Researcher: A loop phenylalanine flanked by glutamates marks this site on a cupredoxin-like domain protein from Rickettsieae.

The target sequence is: MVIKDHKFEPSEIHVHANKRIELIIENLDDSVEEFESRDLKREKIIPAHSTVKIMLPPLKQGSYKFFGEFNEETAQGVIIVE

The starting 64-residue minibinder is: DDEDEAYRFILRKYKELKRETGGRGLKEFRAAITAAMNTARSSAELKRRVAEAYDRLIEEARRR

The two are predicted to dock like this:
């Protein structure tokens, strides 16, 4: 997953339930961004031109919203666990 | 580790400014944070520059 033009691409991610997931996010923008989700209880700043890894525990089926605090009107997404 | 603490500090201050001002000054604060992250030579310098920007912006917002 990447951040470009203050958006997460792709904004919809499909993963399997009950498996640990490593989410790799590369920020291609010149500005700071963040991955934040209340549903996942995760917050991580992603500096400009940087890559971060976010470890997710095994999740039950459902939709888990996320957004970037610094550009929350455009940087949004969802993880669909199936 | 010191870098992670600095990033958590930055996020906390950003959320605090948004809460205290209703969003006023956030654009300027985002710019200050980006500049500090690009140019600061240490976590301490990064935090200091962010705190200074926060203090300036929060005081400006409260004068109205």
């Amino acid at each position: 997953m990447v951040i470009k033009d203050h958006k997460f691409e792709p904004s919809e991610i499909h993963v399997h339930a009950n498996k640990r997931i490593e989410l790799i996010i590369e920020n291609l923008d010149d500005s700071v961004e963040e991955f934040e989700s209340r549903d996942l209880k995760r917050e991580k700043i992603i500096p400009a031109h940087s890559t971060v890894k976010i470890m997710l525990p095994p999740l039950k089926q459902g939709s888990y919203k996320f957004f970037g605090e610094f550009n929350e009107e455009t940087a949004q997404g969802v993880i669909i666990v199936e | 580790d010191d870098e992670d603490e600095a990033y958590r500090f930055i996020l906390r201050k950003y959320k605090e400014l948004k809460r205290e001002t209703g969003g006023r000054g956030l654009k300027e604060f985002r710019a200050a944070i980006t500049a500090a992250m690009n140019t600061a030579r240490s976590s301490a310098e990064l935090k200091r520059r962010v705190a200074e920007a926060y203090d300036r912006l929060i005081e400006e917002a409260r004068r109205r």

How do they meet?

Modeller: All structures and binding changes here are computed, with no confirmation by measurement. On binder helix 1, Tyr7, Ile10 and Leu11 cover target Ile45, Tyr14 lies against target Glu69 and Phe70, and Lys15 and Lys18 pair with glutamates. From helix 2, Arg30 reaches target Phe70, and Met37 rests on target Val32 and Pro47.

Researcher: If we introduce Leu11→Ile, Tyr14→Phe, Lys15→Phe and Arg30→Trp, should we expect the binder to improve?

Modeller: No, expect a large decline. The mutant cannot be placed reliably on the target. Losing Lys15's salt bridges to target Glu36 and Glu43 may contribute, but no edit is isolated. The starting design stays.

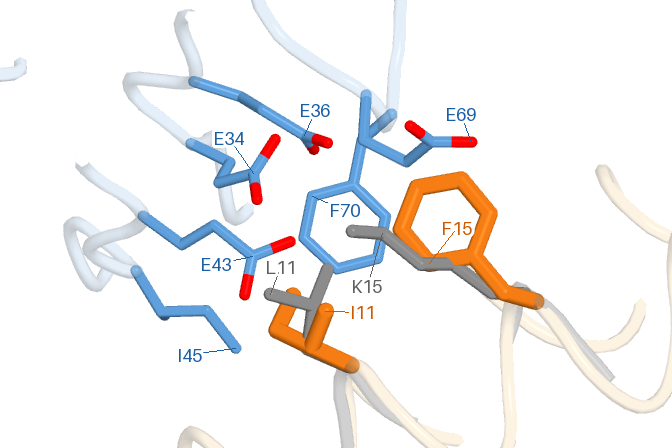
Leu11→Ile and Lys15→Phe overlaid on the earlier pose, with old side chains gray, new ones orange and target residues, including Glu36, Glu43 and Ile45, blue. Each close-up shows one of several predicted models, with close polar atoms joined by dashes; the text goes by what most predictions agree on, which may be fewer bonds.

Researcher: Tell me whether the mutant with Tyr7→His and Tyr14→Phe gains or loses affinity.

Modeller: It gains predicted affinity and becomes the best design so far. His7 keeps the contact with target Ile45 but gives up Pro47. Phe14 still meets target Glu69 and Phe70, so the hydroxyl seems dispensable, though these contacts don't explain the gain.

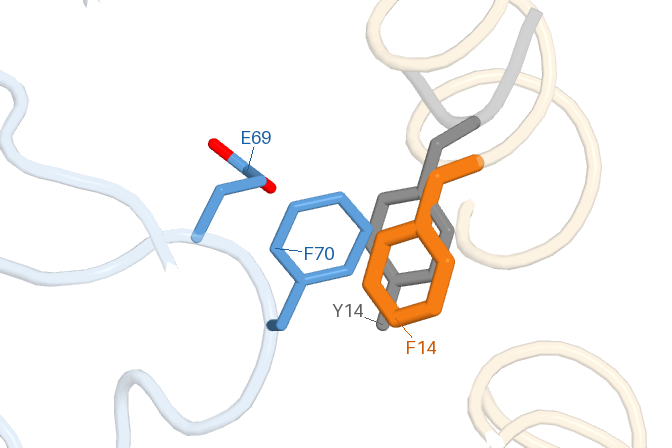
Tyr14→Phe beside target Glu69 and Phe70.

Researcher: Can a mutant with Asp4→Glu and Arg30→Thr out-bind that design?

Modeller: Yes, it is predicted to, and both edits carry forward. Asp4 by now only grazes target Lys44, and Glu4 has no lasting partner. Thr30 loses arginine's hydrogen bond to the backbone of target Phe70 but still leans on that residue. A compact side chain may fit better there, although either edit could be responsible.

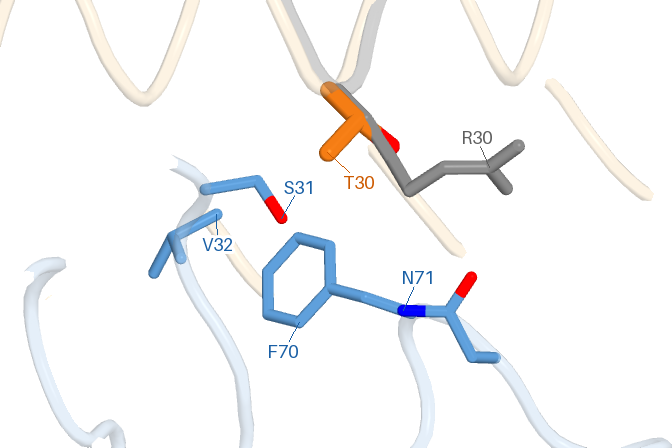
Arg30→Thr near target Ser31, Val32, Phe70 and Asn71.

Researcher: Should we expect improvement from Thr30→Trp and Met37→Trp?

Modeller: No, expect a steep decline, so neither is kept. Where Thr30 touches only target Phe70, Trp30 adds His6, Ser31, Asn71 and a hydrogen bond to Val32's backbone. Trp37 retains target Ile45 and Pro47 but loses Val32. The bulky rings may keep helix 2 from seating well, despite the added contacts.

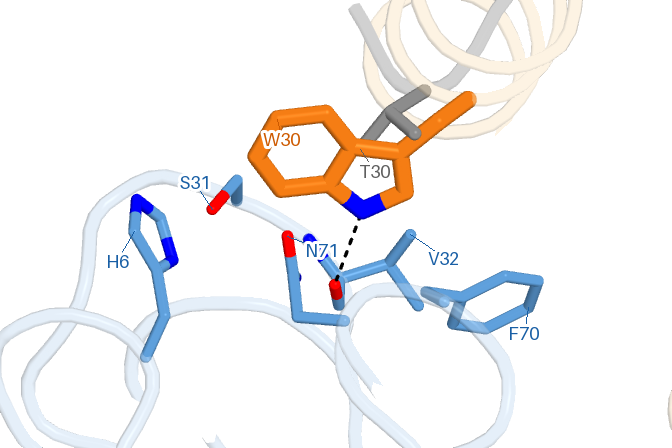
Thr30→Trp among target His6, Ser31, Val32, Phe70 and Asn71.

Researcher: Does the Ile10→Thr mutant gain or lose affinity?

Modeller: Neither; predicted affinity is about the same, and Ile10 stays. Both side chains touch target Ile45, perhaps because threonine retains a branched shape and a methyl group. Binder Leu11 loses touch with target Phe70 at no evident cost.

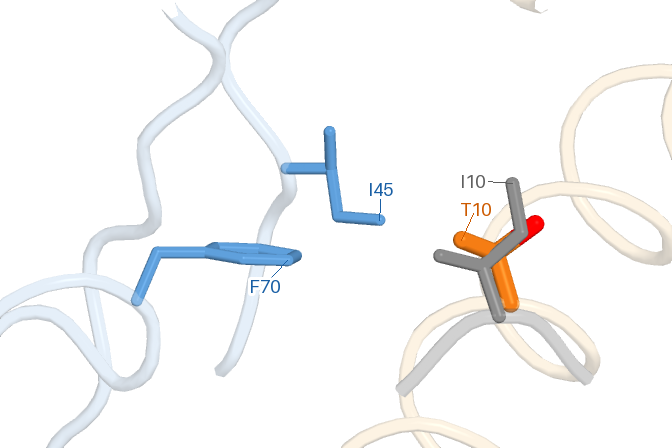
Ile10→Thr with target Ile45 and Phe70.

Researcher: Can Leu11→Asn, Lys15→Asn, Thr30→Ser and Thr34→Lys together beat the best design so far?

Modeller: No, the mutant is predicted to fall far short and is dropped. Its placement is uncertain, so I can only infer from the old contacts. The edits remove Leu11's hydrophobic bulk, Lys15's charge, and Thr34, which touches target Ser31 and hydrogen-bonds to the backbone of target Val32.

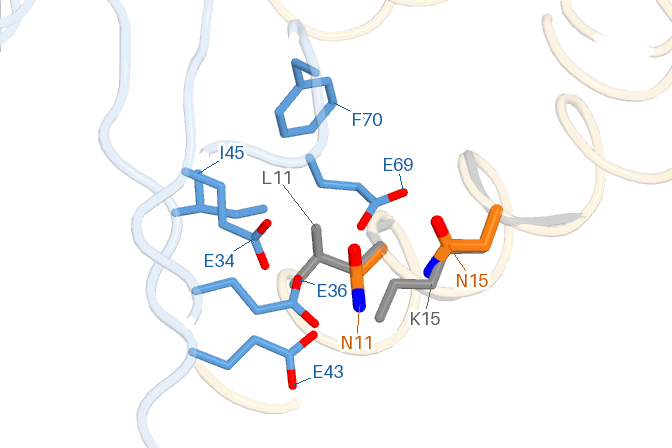
Leu11→Asn and Lys15→Asn overlaid on the earlier pose, near target Glu36, Glu43 and Ile45.

Researcher: If we introduce Leu11→Ile, Phe14→Tyr, Lys18→Met and Ile33→Val, should the binder improve?

Modeller: No, expect a large decline, with no dependable bound structure, so none is kept. Methionine cannot replace Lys18's salt bridges to target Glu69 and Glu72. The other edits look conservative, but all alter residues touching target Phe70, and small mismatches could add up.

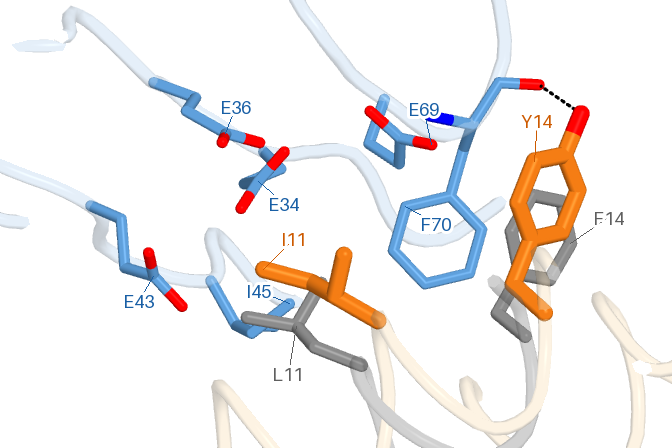
Leu11→Ile and Phe14→Tyr near target Ile45, Glu69 and Phe70.

Researcher: Tell me whether affinity rises or falls with Leu11→Ile, Phe14→Val, Lys15→Asn and Lys18→Val.

Modeller: Predicted affinity falls sharply, and the mutant is set aside. No trustworthy arrangement emerges. Both lysines facing the target's glutamates are gone, along with the ring against target Phe70, so charge pairing and packing probably suffer together.

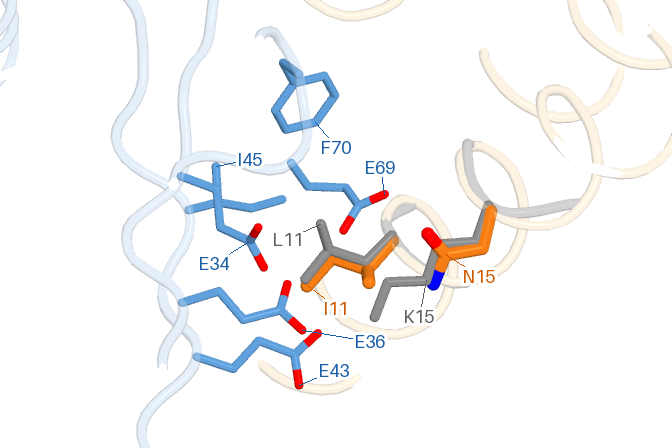
Leu11→Ile and Lys15→Asn overlaid on the earlier pose, beside target Glu34, Glu36 and Glu43.

Researcher: Can the mutant with His7→Phe and Lys18→Asn out-bind the best design so far?

Modeller: No, it falls short in the prediction and is dropped. Phe7 touches target Ile45 as histidine does. Lys18 bridges to target Glu69 and Glu72 and hydrogen-bonds to Glu69's backbone, whereas the short, neutral Asn18 hardly reaches Glu69. That loss is the likelier cause.

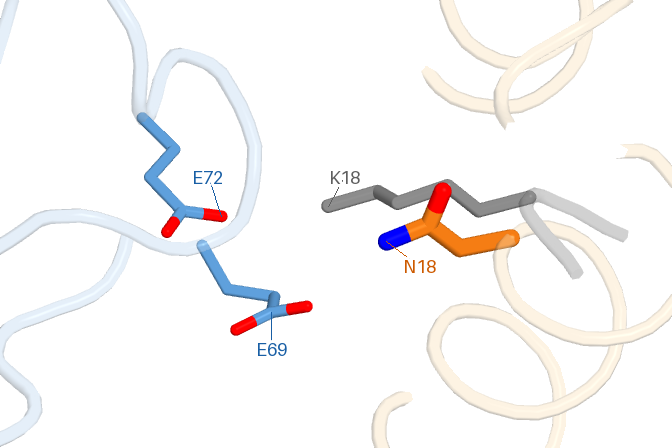
Lys18→Asn beside target Glu69 and Glu72.

Researcher: Should we expect His7→Ala with Lys15→Met to help?

Modeller: No, expect a decline, so His7 and Lys15 stay. Even Ala7 reaches target Ile45. Met15 preserves the contact with target Glu69 but not the salt bridges to Glu36 and Glu43, and binder Lys18 loses its backbone hydrogen bond. This suggests position 15 needs charge as well as length.

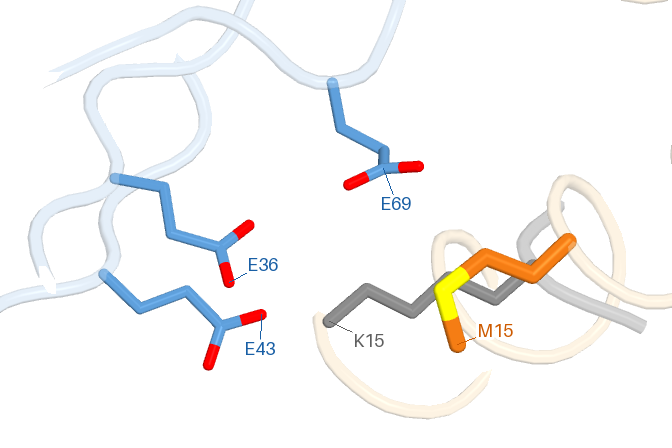
Lys15→Met with target Glu36, Glu43 and Glu69.

Researcher: Does Phe14→Leu gain or lose affinity?

Modeller: It gains modelled affinity and carries forward. Leucine lies against target Glu69 and Phe70 as phenylalanine does, so an aromatic ring appears unnecessary. Binder Lys18 now also nestles against Glu69, while binder Leu11 leaves Phe70, hinting at a better local fit.

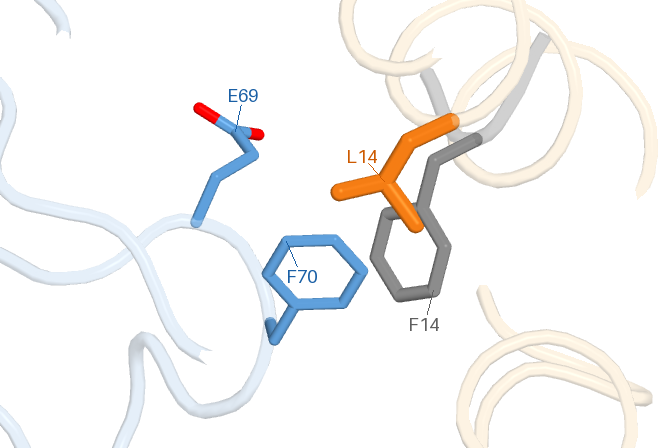
Phe14→Leu against target Glu69 and Phe70.

Researcher: Can a mutant with Asp1→Ser, Ile10→Thr, Arg12→Ala and Leu14→Phe out-bind that one?

Modeller: Yes, by prediction, making it the best design so far. Positions 1 and 12 have no stable target contact before or after, and positions 10 and 14 keep their partners. Binder Leu11 trades target Ile45 for Glu69, and Lys18 gives up its extra packing. The contacts don't explain the gain, and Phe14 cannot claim it, since leucine does better when that position alone changes.

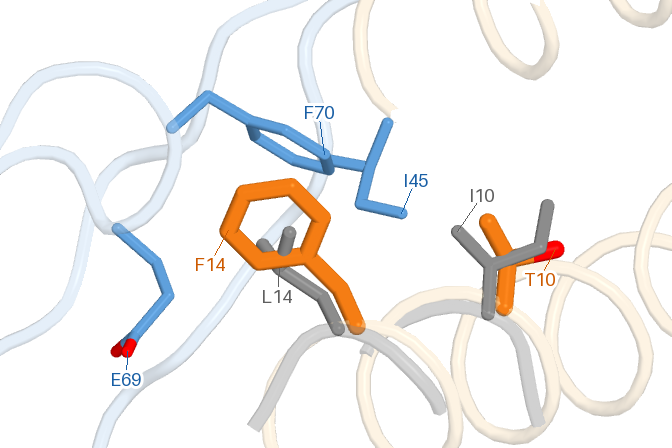
Leu14→Phe and Ile10→Thr with target Ile45, Glu69 and Phe70.

Researcher: If we introduce Glu3→Arg and Leu57→Asn, should the binder improve?

Modeller: No, expect no meaningful change, and neither is adopted. These positions, on helices 1 and 3, hold no lasting contact with the target in either form.

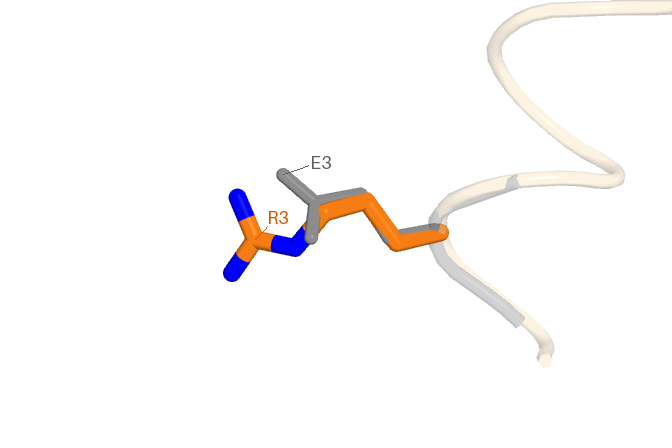
Glu3→Arg, with no target residue close enough to draw.

Researcher: Tell me whether the Asp2→Pro mutant gains or loses affinity.

Modeller: Neither; computed affinity is essentially unchanged, so Asp2 stays. Neither residue engages the target, and proline is often tolerated at the start of a helix, where this one sits.

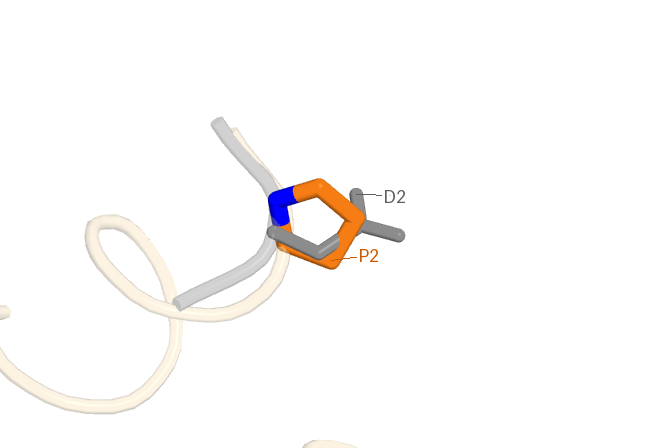
Asp2→Pro, with no target residue nearby.

Researcher: Can Thr39→Val with Glu59→Ala beat the best design so far?

Modeller: No, the prediction is roughly a tie, and the mutant is not kept. The edits make helices 2 and 3 less polar, but neither the old nor the new side chains settle against the target.

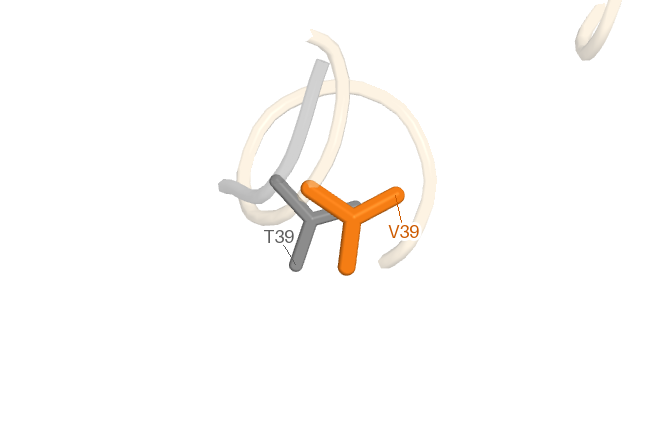
Thr39→Val, with no target residue in drawing range.

Researcher: Should we expect improvement from Tyr54→Phe and Glu59→Ala?

Modeller: No, expect much the same binding, so the design stays as it is. Helix 3 loses a hydroxyl and a charge at positions that remain outside the interface.

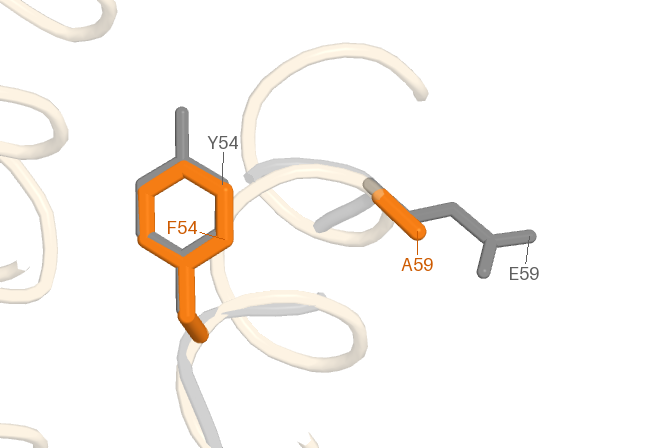
Tyr54→Phe and Glu59→Ala, with no target residue close by.

Researcher: Does the mutant with Leu11→Val and Met37→Leu gain or lose affinity?

Modeller: Neither; predicted affinity holds about level, and Leu11 and Met37 stay. Val11 keeps target Glu34 and exchanges Glu43 and Glu69 for Ile45. Leu37 keeps target Val32 but loses Ile45 and Pro47, and binder Thr30 leaves target Phe70. Valine branches near the backbone like isoleucine, so that shape alone is unlikely to explain the declines involving Leu11→Ile.

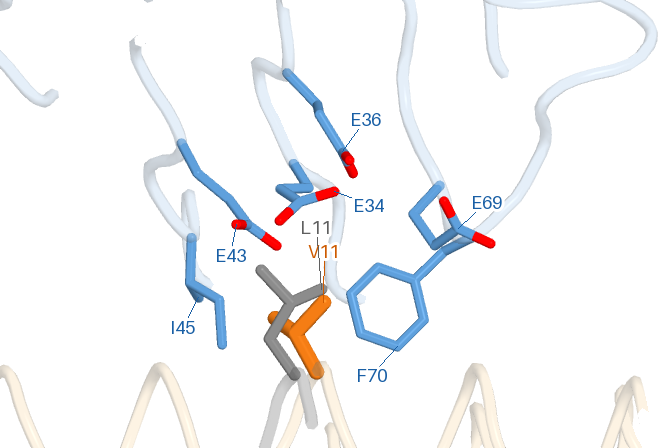
Leu11→Val near target Glu34, Glu43, Ile45 and Glu69.

Researcher: Can a mutant with Asn38→Arg, Thr39→Val, Glu59→Ala and Arg64→Gln out-bind the best design so far?

Modeller: Yes, it is predicted to, and the edits are kept. None of these positions touches the target consistently, before or after, so contacts offer no explanation. Thr39→Val with Glu59→Ala makes little difference on its own, which points to the other edits or to the combination.

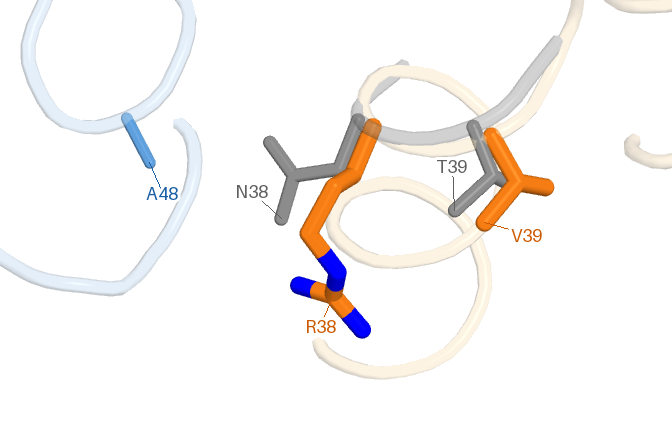
Asn38→Arg and Thr39→Val with target Ala48.

Researcher: Which design is best overall?

Modeller: That last mutant, which has a confidently modelled interface and is predicted to bind far better than the start.

Its sequence is: SDEEEAHRFTLAKFKELKRETGGRGLKEFTAAITAAMRVARSSAELKRRVAEAYDRLIAEARRQ

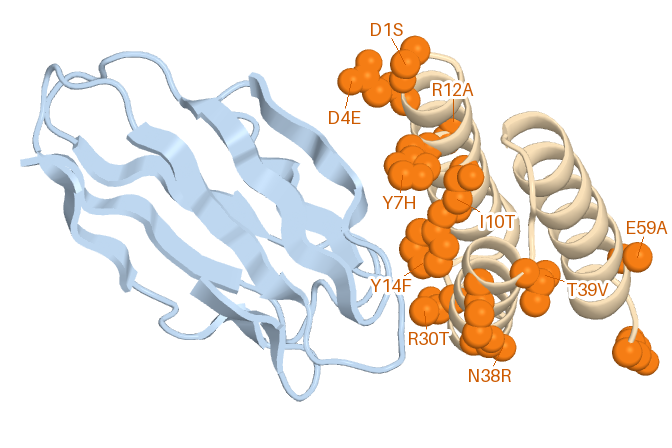
The final complex, with the target pale blue, the binder pale orange and side chains that differ from the start as orange spheres.

Researcher: What does this target want from a binder?

Modeller: The predictions favor long, positive side chains beside a moderately sized hydrophobic patch. On helix 1, Lys15 pairs with target Glu36 and Glu43, and Lys18 with target Glu69 and Glu72. Position 14 suits leucine or phenylalanine against target Phe70, with leucine ahead in direct comparison. Position 11 suits an aliphatic residue, leucine or apparently valine, while His7 and Thr10 suffice at target Ile45.

On helix 2, they favor a compact Thr30 at target Phe70 and retain Ile33, Thr34 and Met37 around target Val32, with Thr34 hydrogen-bonding to its backbone.

They disfavor tryptophans at positions 30 and 37 together, and neutral replacements for Lys15 or Lys18. Every mutant lacking either lysine is predicted to bind worse, though each carries other edits too.